The target is a carrier domain-containing protein from Pseudomonadota.

Target sequence: MTDAELSDLVARSLYAVAPDVEGEPIDPNKSFRAQFEIDSMDFLNFVIGLHKATGVEILEQDYPDLQTLSGAVAFLRQRLP

Starting minibinder sequence: SLPYFERIVDLVVKLYEEVARDPSKLTEDIVIAIMGELGVPEEEGRDLYLFIKGFYLDAKGEGEDPASPEVVARFRRKLEAFVRRNIHIPQ

Predicted starting complex, target first:
Amino acid sequence: MTDAELSDLVARSLYAVAPDVEGEPIDPNKSFRAQFEIDSMDFLNFVIGLHKATGVEILEQDYPDLQTLSGAVAFLRQRLP
Amino acid sequence: SLPYFERIVDLVVKLYEEVARDPSKLTEDIVIAIMGELGVPEEEGRDLYLFIKGFYLDAKGEGEDPASPEVVARFRRKLEAFVRRNIHIPQ
Repeated sequence: MTDAELSDLVARSLYAVAPDVEGEPIDPNKSFRAQFEIDSMDFLNFVIGLHKATGVEILEQDYPDLQTLSGAVAFLRQRLP
Repeated sequence: SLPYFERIVDLVVKLYEEVARDPSKLTEDIVIAIMGELGVPEEEGRDLYLFIKGFYLDAKGEGEDPASPEVVARFRRKLEAFVRRNIHIPQ
């Protein structure tokens, strides 16, 4: 998948758990929590959604990498063909 | 089924209440084992542990009393939505 395709996948996964984020600009290098009102349960649902959409295993130790759009894209790119 | 759903929710609320009183009492392995007795797969048991942990830490970070009845009630409402979304209910 291209970075653009991965960025879209990640953004859609975020919108699925926090619909009020859709239509807002996302700074790809700032944490989602610094930009939006998402709690830890929203984040957990986001991670579960990424796993379901990609088949990529995600562990709690990976969560720091997934706090930003750019981090999530890089994480997934390393683990997808 | 509805009775299985309620059993999961009731048990997880009890586990949250234990964490609220003493967060060191509950580990990932303990939650997986307890949920496994109800037939919840290990992956889902881990998700439930992370849910409890995440909610607890958020409440503490907001300066709330995690054990207060209001916070426990909010935990239950969020937990119910999470279970409906993510936890497989055996037929």

All structures and outcomes here were computed by a prediction model, not measured in an assay.

## Round 1: R85Y

R85Y was tried in the binder's fourth helix, and predicted binding dropped sharply. The arginine had rested against target N45. With tyrosine, the model could not place the binder reliably, leaving no new contacts to examine. A rigid ring may have been a poor substitute for a flexible, charged side chain. The starting design remained the current lead.

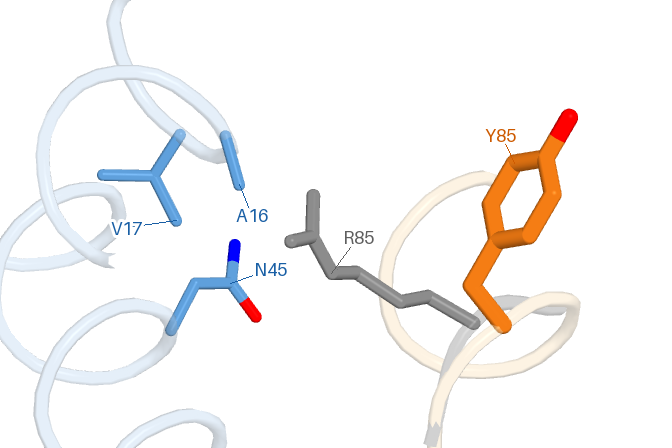
R85Y overlaid on the earlier pose, with the old side chain gray, the new one orange, and target A16, V17 and N45 blue. In every panel, a dashed line is a polar contact in that particular model; only those that persist from model to model count as bonds in the text.

## Round 2: N86L

For N86L, one residue along, modelled binding was far weaker than that of the current lead. The asparagine had hydrogen-bonded to target N45 while lying against target I48. The variant had no dependable pose, but leucine is similar in size and cannot make that bond, so the missing amide was a plausible cause. N86 was retained.

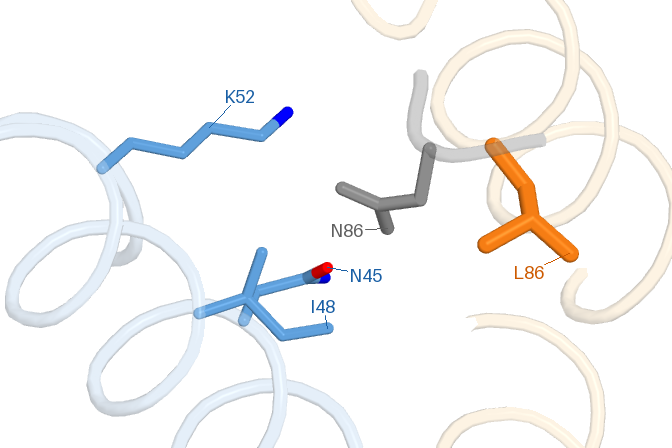
N86L superimposed on the earlier pose, beside target N45, I48 and K52.

## Round 3: T27D

With T27D, in a binder loop, the predicted change in binding was a large increase. Neither threonine nor aspartate made a steady contact with the target. The difference appeared next door, where binder E28 no longer sat close to the like charge of target E60. The mutation may have adjusted the start of helix 2 and relieved that repulsion, an indirect effect. This variant became the current lead.

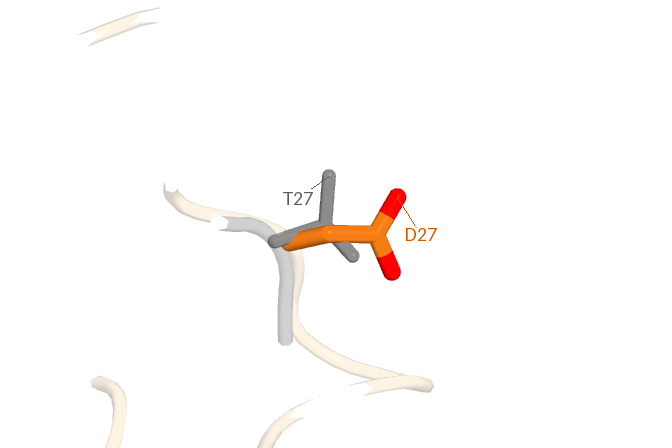
T27D, with no target residue near enough to be drawn.

## Round 4: N86F

The N86F variant looked like a much worse binder than the current lead in the prediction. It yielded no trustworthy arrangement of the two chains and was dropped. Phenylalanine, like leucine, offered hydrophobic surface for target I48 but no hydrogen bond for target N45. Together, the two substitutions suggested that this site depended on a compact polar group.

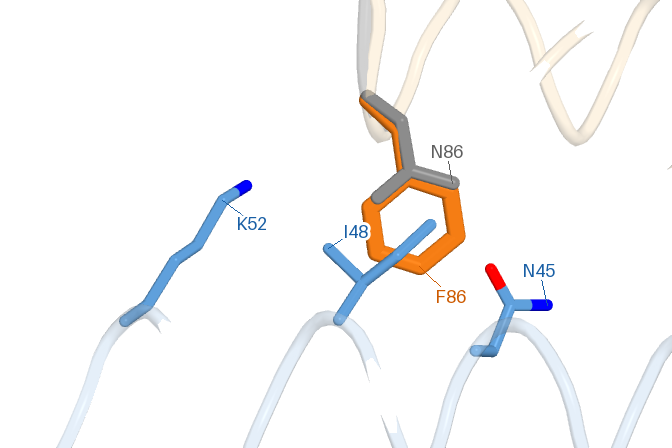
N86F laid onto the earlier pose, with target N45, I48 and K52.

## Round 5: E43G and K53G

E43G and K53G were tried together in helix 3, and computed binding fell steeply. Binder E43 had hydrogen-bonded to target H51, while binder K53 had lain against target E60 and formed a salt bridge with it. The variant's pose was too uncertain to read. Glycine removes both side chains and also tends to destabilize helices, so either mutation could have hurt in either way. Neither was kept.

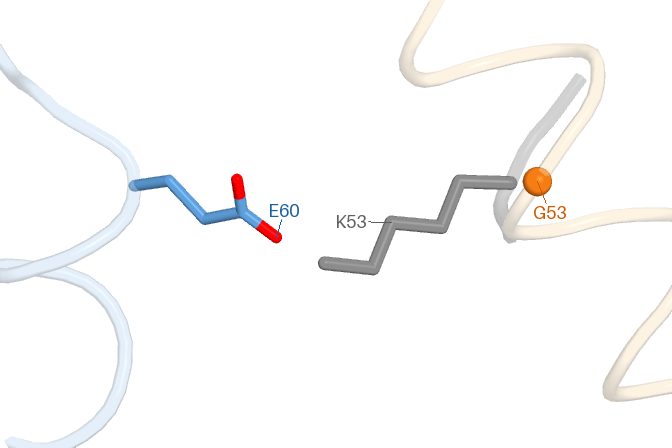
The K53G site, shown with target E60.

## Round 6: E43Y and D58H

With E43Y and D58H, binding was predicted to be far weaker than the current lead's. Binder D58, in helix 3, had formed a salt bridge with target R33 and hydrogen bonds to both the backbone and side chain of target S40, despite the nearby negative charge of target D39. Histidine probably could not reproduce that network, and tyrosine may have disturbed the bond to target H51. No reliable complex emerged to distinguish these possibilities, and the pair was discarded.

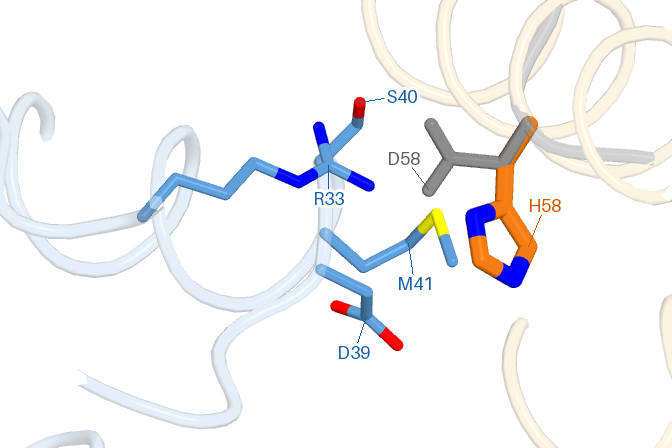
D58H overlaid on the earlier pose, among target R33, D39, S40 and M41.

## Round 7: D47E and F51W

For D47E with F51W, the computed change in binding was a large decrease. In helix 3, binder D47 had contacted target I48, and binder F51 had sat against target M41 and L44. Both mutations preserved the general chemistry while adding size, so crowding was a possibility. The model settled on no convincing pose, however, and neither mutation could be blamed individually. The current lead stood.

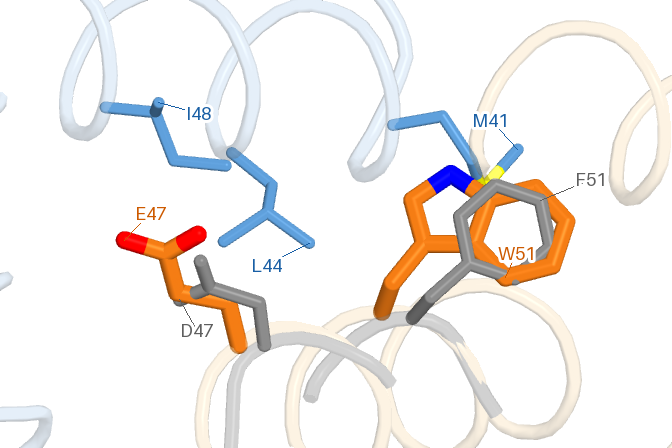
F51W and D47E superimposed on the earlier pose, with target M41, L44 and I48.

## Round 8: K53Q

The K53Q variant looked, in the model, like a far poorer binder than the current lead. It could not be positioned with confidence and was set aside. Glutamine is long, polar and comfortable in a helix, but lacks the charge that paired lysine with target E60. That pointed to the salt bridge as important, consistent with the double mutant containing K53G.

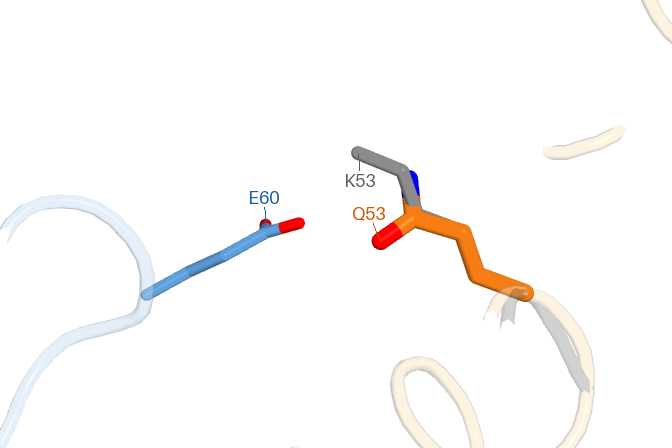
K53Q laid onto the earlier pose, next to target E60.

## Round 9: F82S

F82S was tried in helix 4, and modelled binding dropped heavily. The phenylalanine had covered target L44, N45 and I48, whereas serine made only a hydrogen bond to N45. Elsewhere, binder F51 picked up target N45 and I48, and binder F75 reached target M41, but binder L50 lost target E60 and binder R85 lost target N45. The new bond and rearranged packing apparently could not replace a broad ring over a largely hydrophobic patch. F82 stayed.

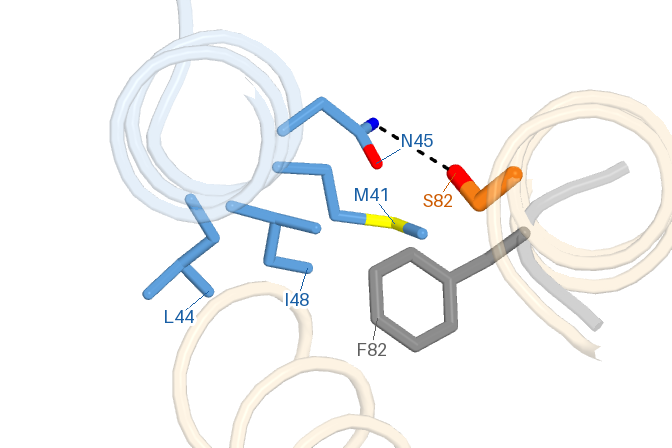
F82S with target M41, L44, N45 and I48.

## Round 10: E43V and R85K

The variant carrying E43V and R85K had much weaker predicted binding than the current lead. Valine gave up the hydrogen bond to target H51 and found no steady partner. Binder position 85 exchanged its packing against target N45 for a backbone hydrogen bond to target K52, and binder K78 came away from target M41. Preserving the positive charge at 85 was thus not enough in this pair, though the cost could have come from either mutation. Both were dropped.

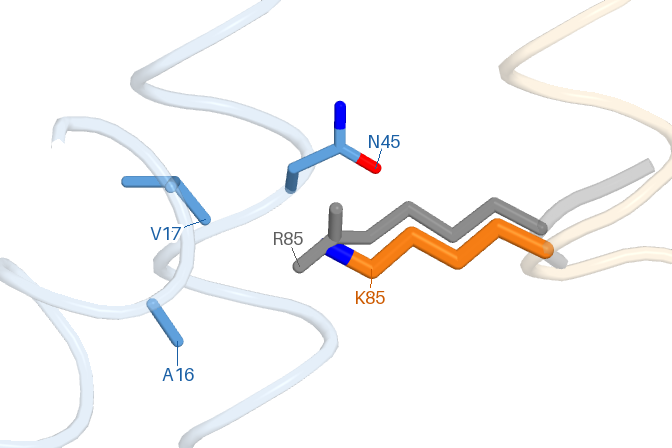
R85K with target A16, V17 and N45.

## Round 11: D47Y and L57N

With D47Y and L57N, both in helix 3, the predicted change in binding was an increase. Tyrosine lay against target I48, as aspartate had, and binder L50 gained a contact with target Y63. Binder position 57 had no steady target contact before or after. An aromatic ring should suit an isoleucine better than a carboxylate does, but the mutations were not separated, and an indirect contribution from L57N remained possible. Both joined T27D in the new current lead.

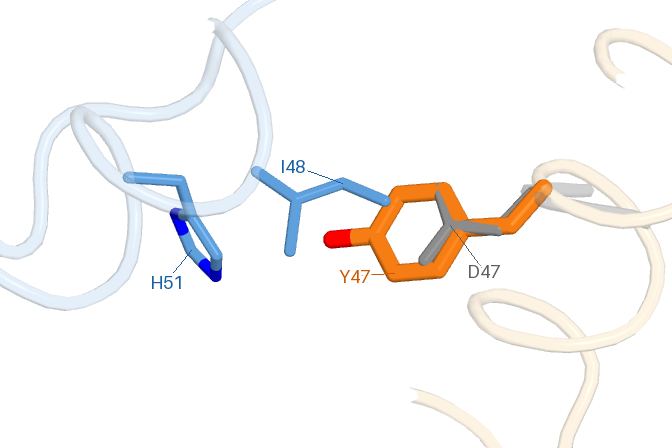
D47Y beside target I48 and H51.

## Round 12: F55R and D58E

The F55R and D58E variant came out of the prediction as a much worse binder than the current lead. Arginine kept the phenylalanine's contact with target M41 and added a hydrogen bond to target S40. Glutamate lost the salt bridge to target R33 and both of aspartate's bonds to S40, yet stayed near the like charge of target D39. One extra methylene may have put the carboxylate out of register, although F55R could have shared the blame. Neither was carried forward.

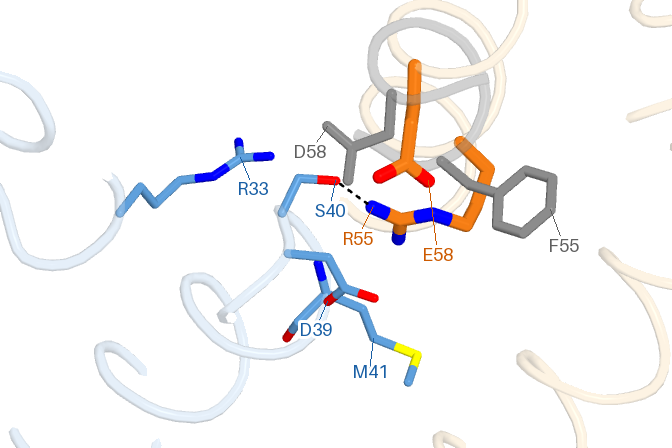
D58E and F55R with target R33, D39, S40 and M41.

## Round 13: D58S

D58S was tried alone, and computed binding fell sharply. Serine only grazed target S40, with neither the hydrogen bonds nor the salt bridge to target R33, and binder L50 lost touch with target Y63. This isolated the importance of the aspartate: its polar network seemed to be worth considerably more than any relief from repulsion by target D39. The current lead was unchanged.

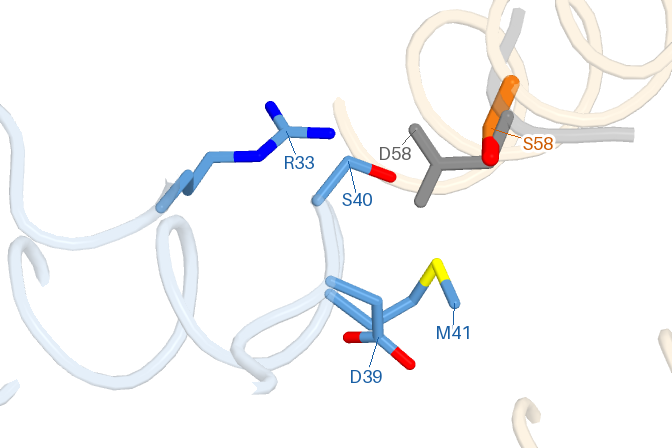
D58S among target R33, D39, S40 and M41.

## Round 14: L50Y and G54V

For L50Y with G54V, modelled binding was far below that of the current lead. Tyrosine retained leucine's contacts with target L44, E60 and Y63 and added a hydrogen bond to the E60 backbone. Valine pressed against target S40 and M41, which glycine had only brushed, and binder Y47 gained a hydrogen bond to target H51.

However, binder D58 lost its salt bridge to target R33, its bond to the target S40 backbone and its proximity to target D39. The added bulk may have held this end of helix 3 away from its partners, trading valuable contacts for lesser ones. The pair was rejected.

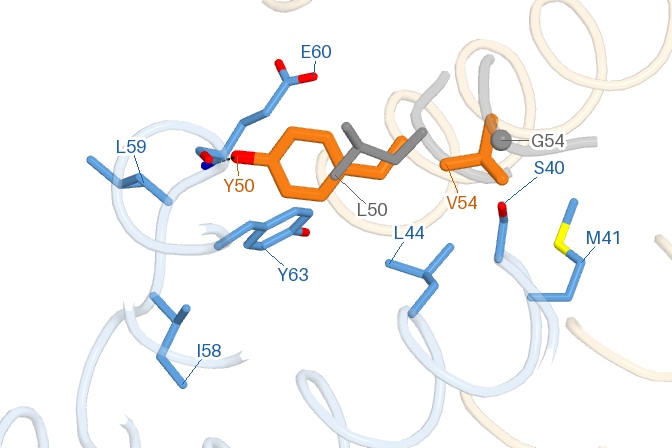
L50Y and G54V with target S40, M41, L44, I58, L59, E60 and Y63.

## Round 15: D58L and R85S

D58L with R85S gave a large decrease in predicted binding. Leucine merely skimmed target D39 and S40, making none of aspartate's polar interactions. Serine lost arginine's contact with target N45, while its backbone hydrogen-bonded to target K52. Binder F55 also left target M41, and binder K78 lost its salt bridge to target D39. Binder E43 settled against target H51 but approached the like charge of target E57. Losing the D58 network was a likely contributor, given D58S, though the share due to R85S was unknown. Neither mutation was kept.

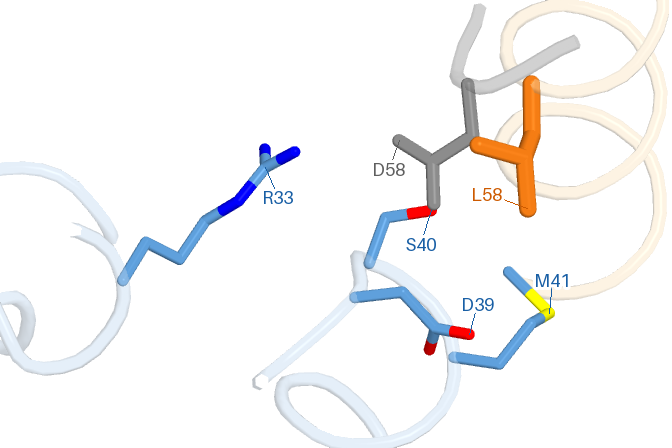
D58L with target R33, D39, S40 and M41.

## Round 16: L50Y

On its own, L50Y looked like a worse binder than the current lead in the model. Tyrosine touched the same target residues as leucine, L44, E60 and Y63, so the contacts did not explain the decline. The penalty was smaller than in round 14 and the binder's D58 network survived, suggesting that G54V, alone or in combination, had caused that earlier disruption. L50 was retained.

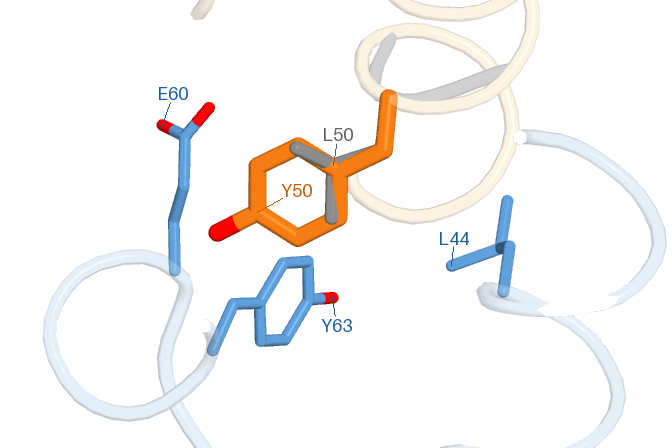
L50Y beside target L44, E60 and Y63.

## The overall best design

The best design was that of round 11, carrying T27D, D47Y and L57N. Its interface was modelled with confidence, and its predicted binding was far better than that of the start.

Final sequence: SLPYFERIVDLVVKLYEEVARDPSKLDEDIVIAIMGELGVPEEEGRYLYLFIKGFYNDAKGEGEDPASPEVVARFRRKLEAFVRRNIHIPQ

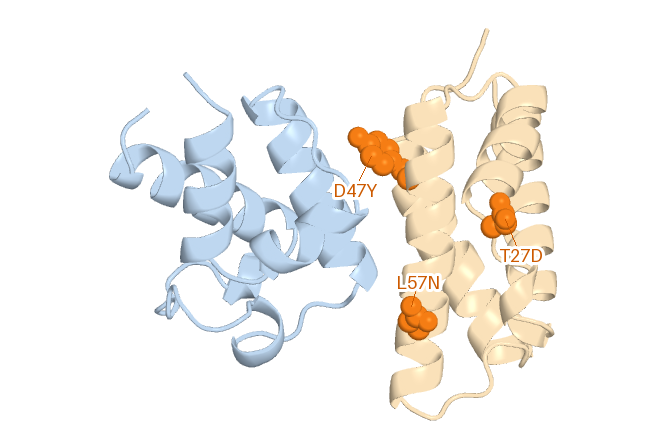
The whole final complex, with the target pale blue, the binder pale orange, and side chains that differ from the start as orange spheres.

## What this target wants from a binder

The predictions favored hydrophobic side chains on binder helices 3 and 4 covering target M41, L44 and I48. In the best design, binder F51 and F55 met target M41, binder F82 spanned target L44, N45 and I48, and binder L50 reached target L44, E60 and Y63. Binder Y47 lay on target I48, although its benefit was seen only together with L57N.

Around that patch, they favored closely matched polar partners. The best supported were aspartate at binder 58 for target R33 and S40, lysine at binder 53 for target E60, and asparagine at binder 86 for target N45. Binder R85 also contacted that asparagine, and every variant replacing it fared far worse. Binder E43 and K78 paired with target H51 and D39, respectively, but their individual contributions were never isolated. Away from direct contact, aspartate was preferred at binder 27, possibly because it kept binder E28 clear of target E60.

The predictions argued against shrinking binder F82 to serine, neutralizing K53, making N86 hydrophobic or replacing D58. They also disfavored tyrosine at binder 50 and 85 and, less certainly, extra bulk at binder 51 and 54. Additional contacts brought no predicted gain when they came at the expense of the network around target R33 and S40.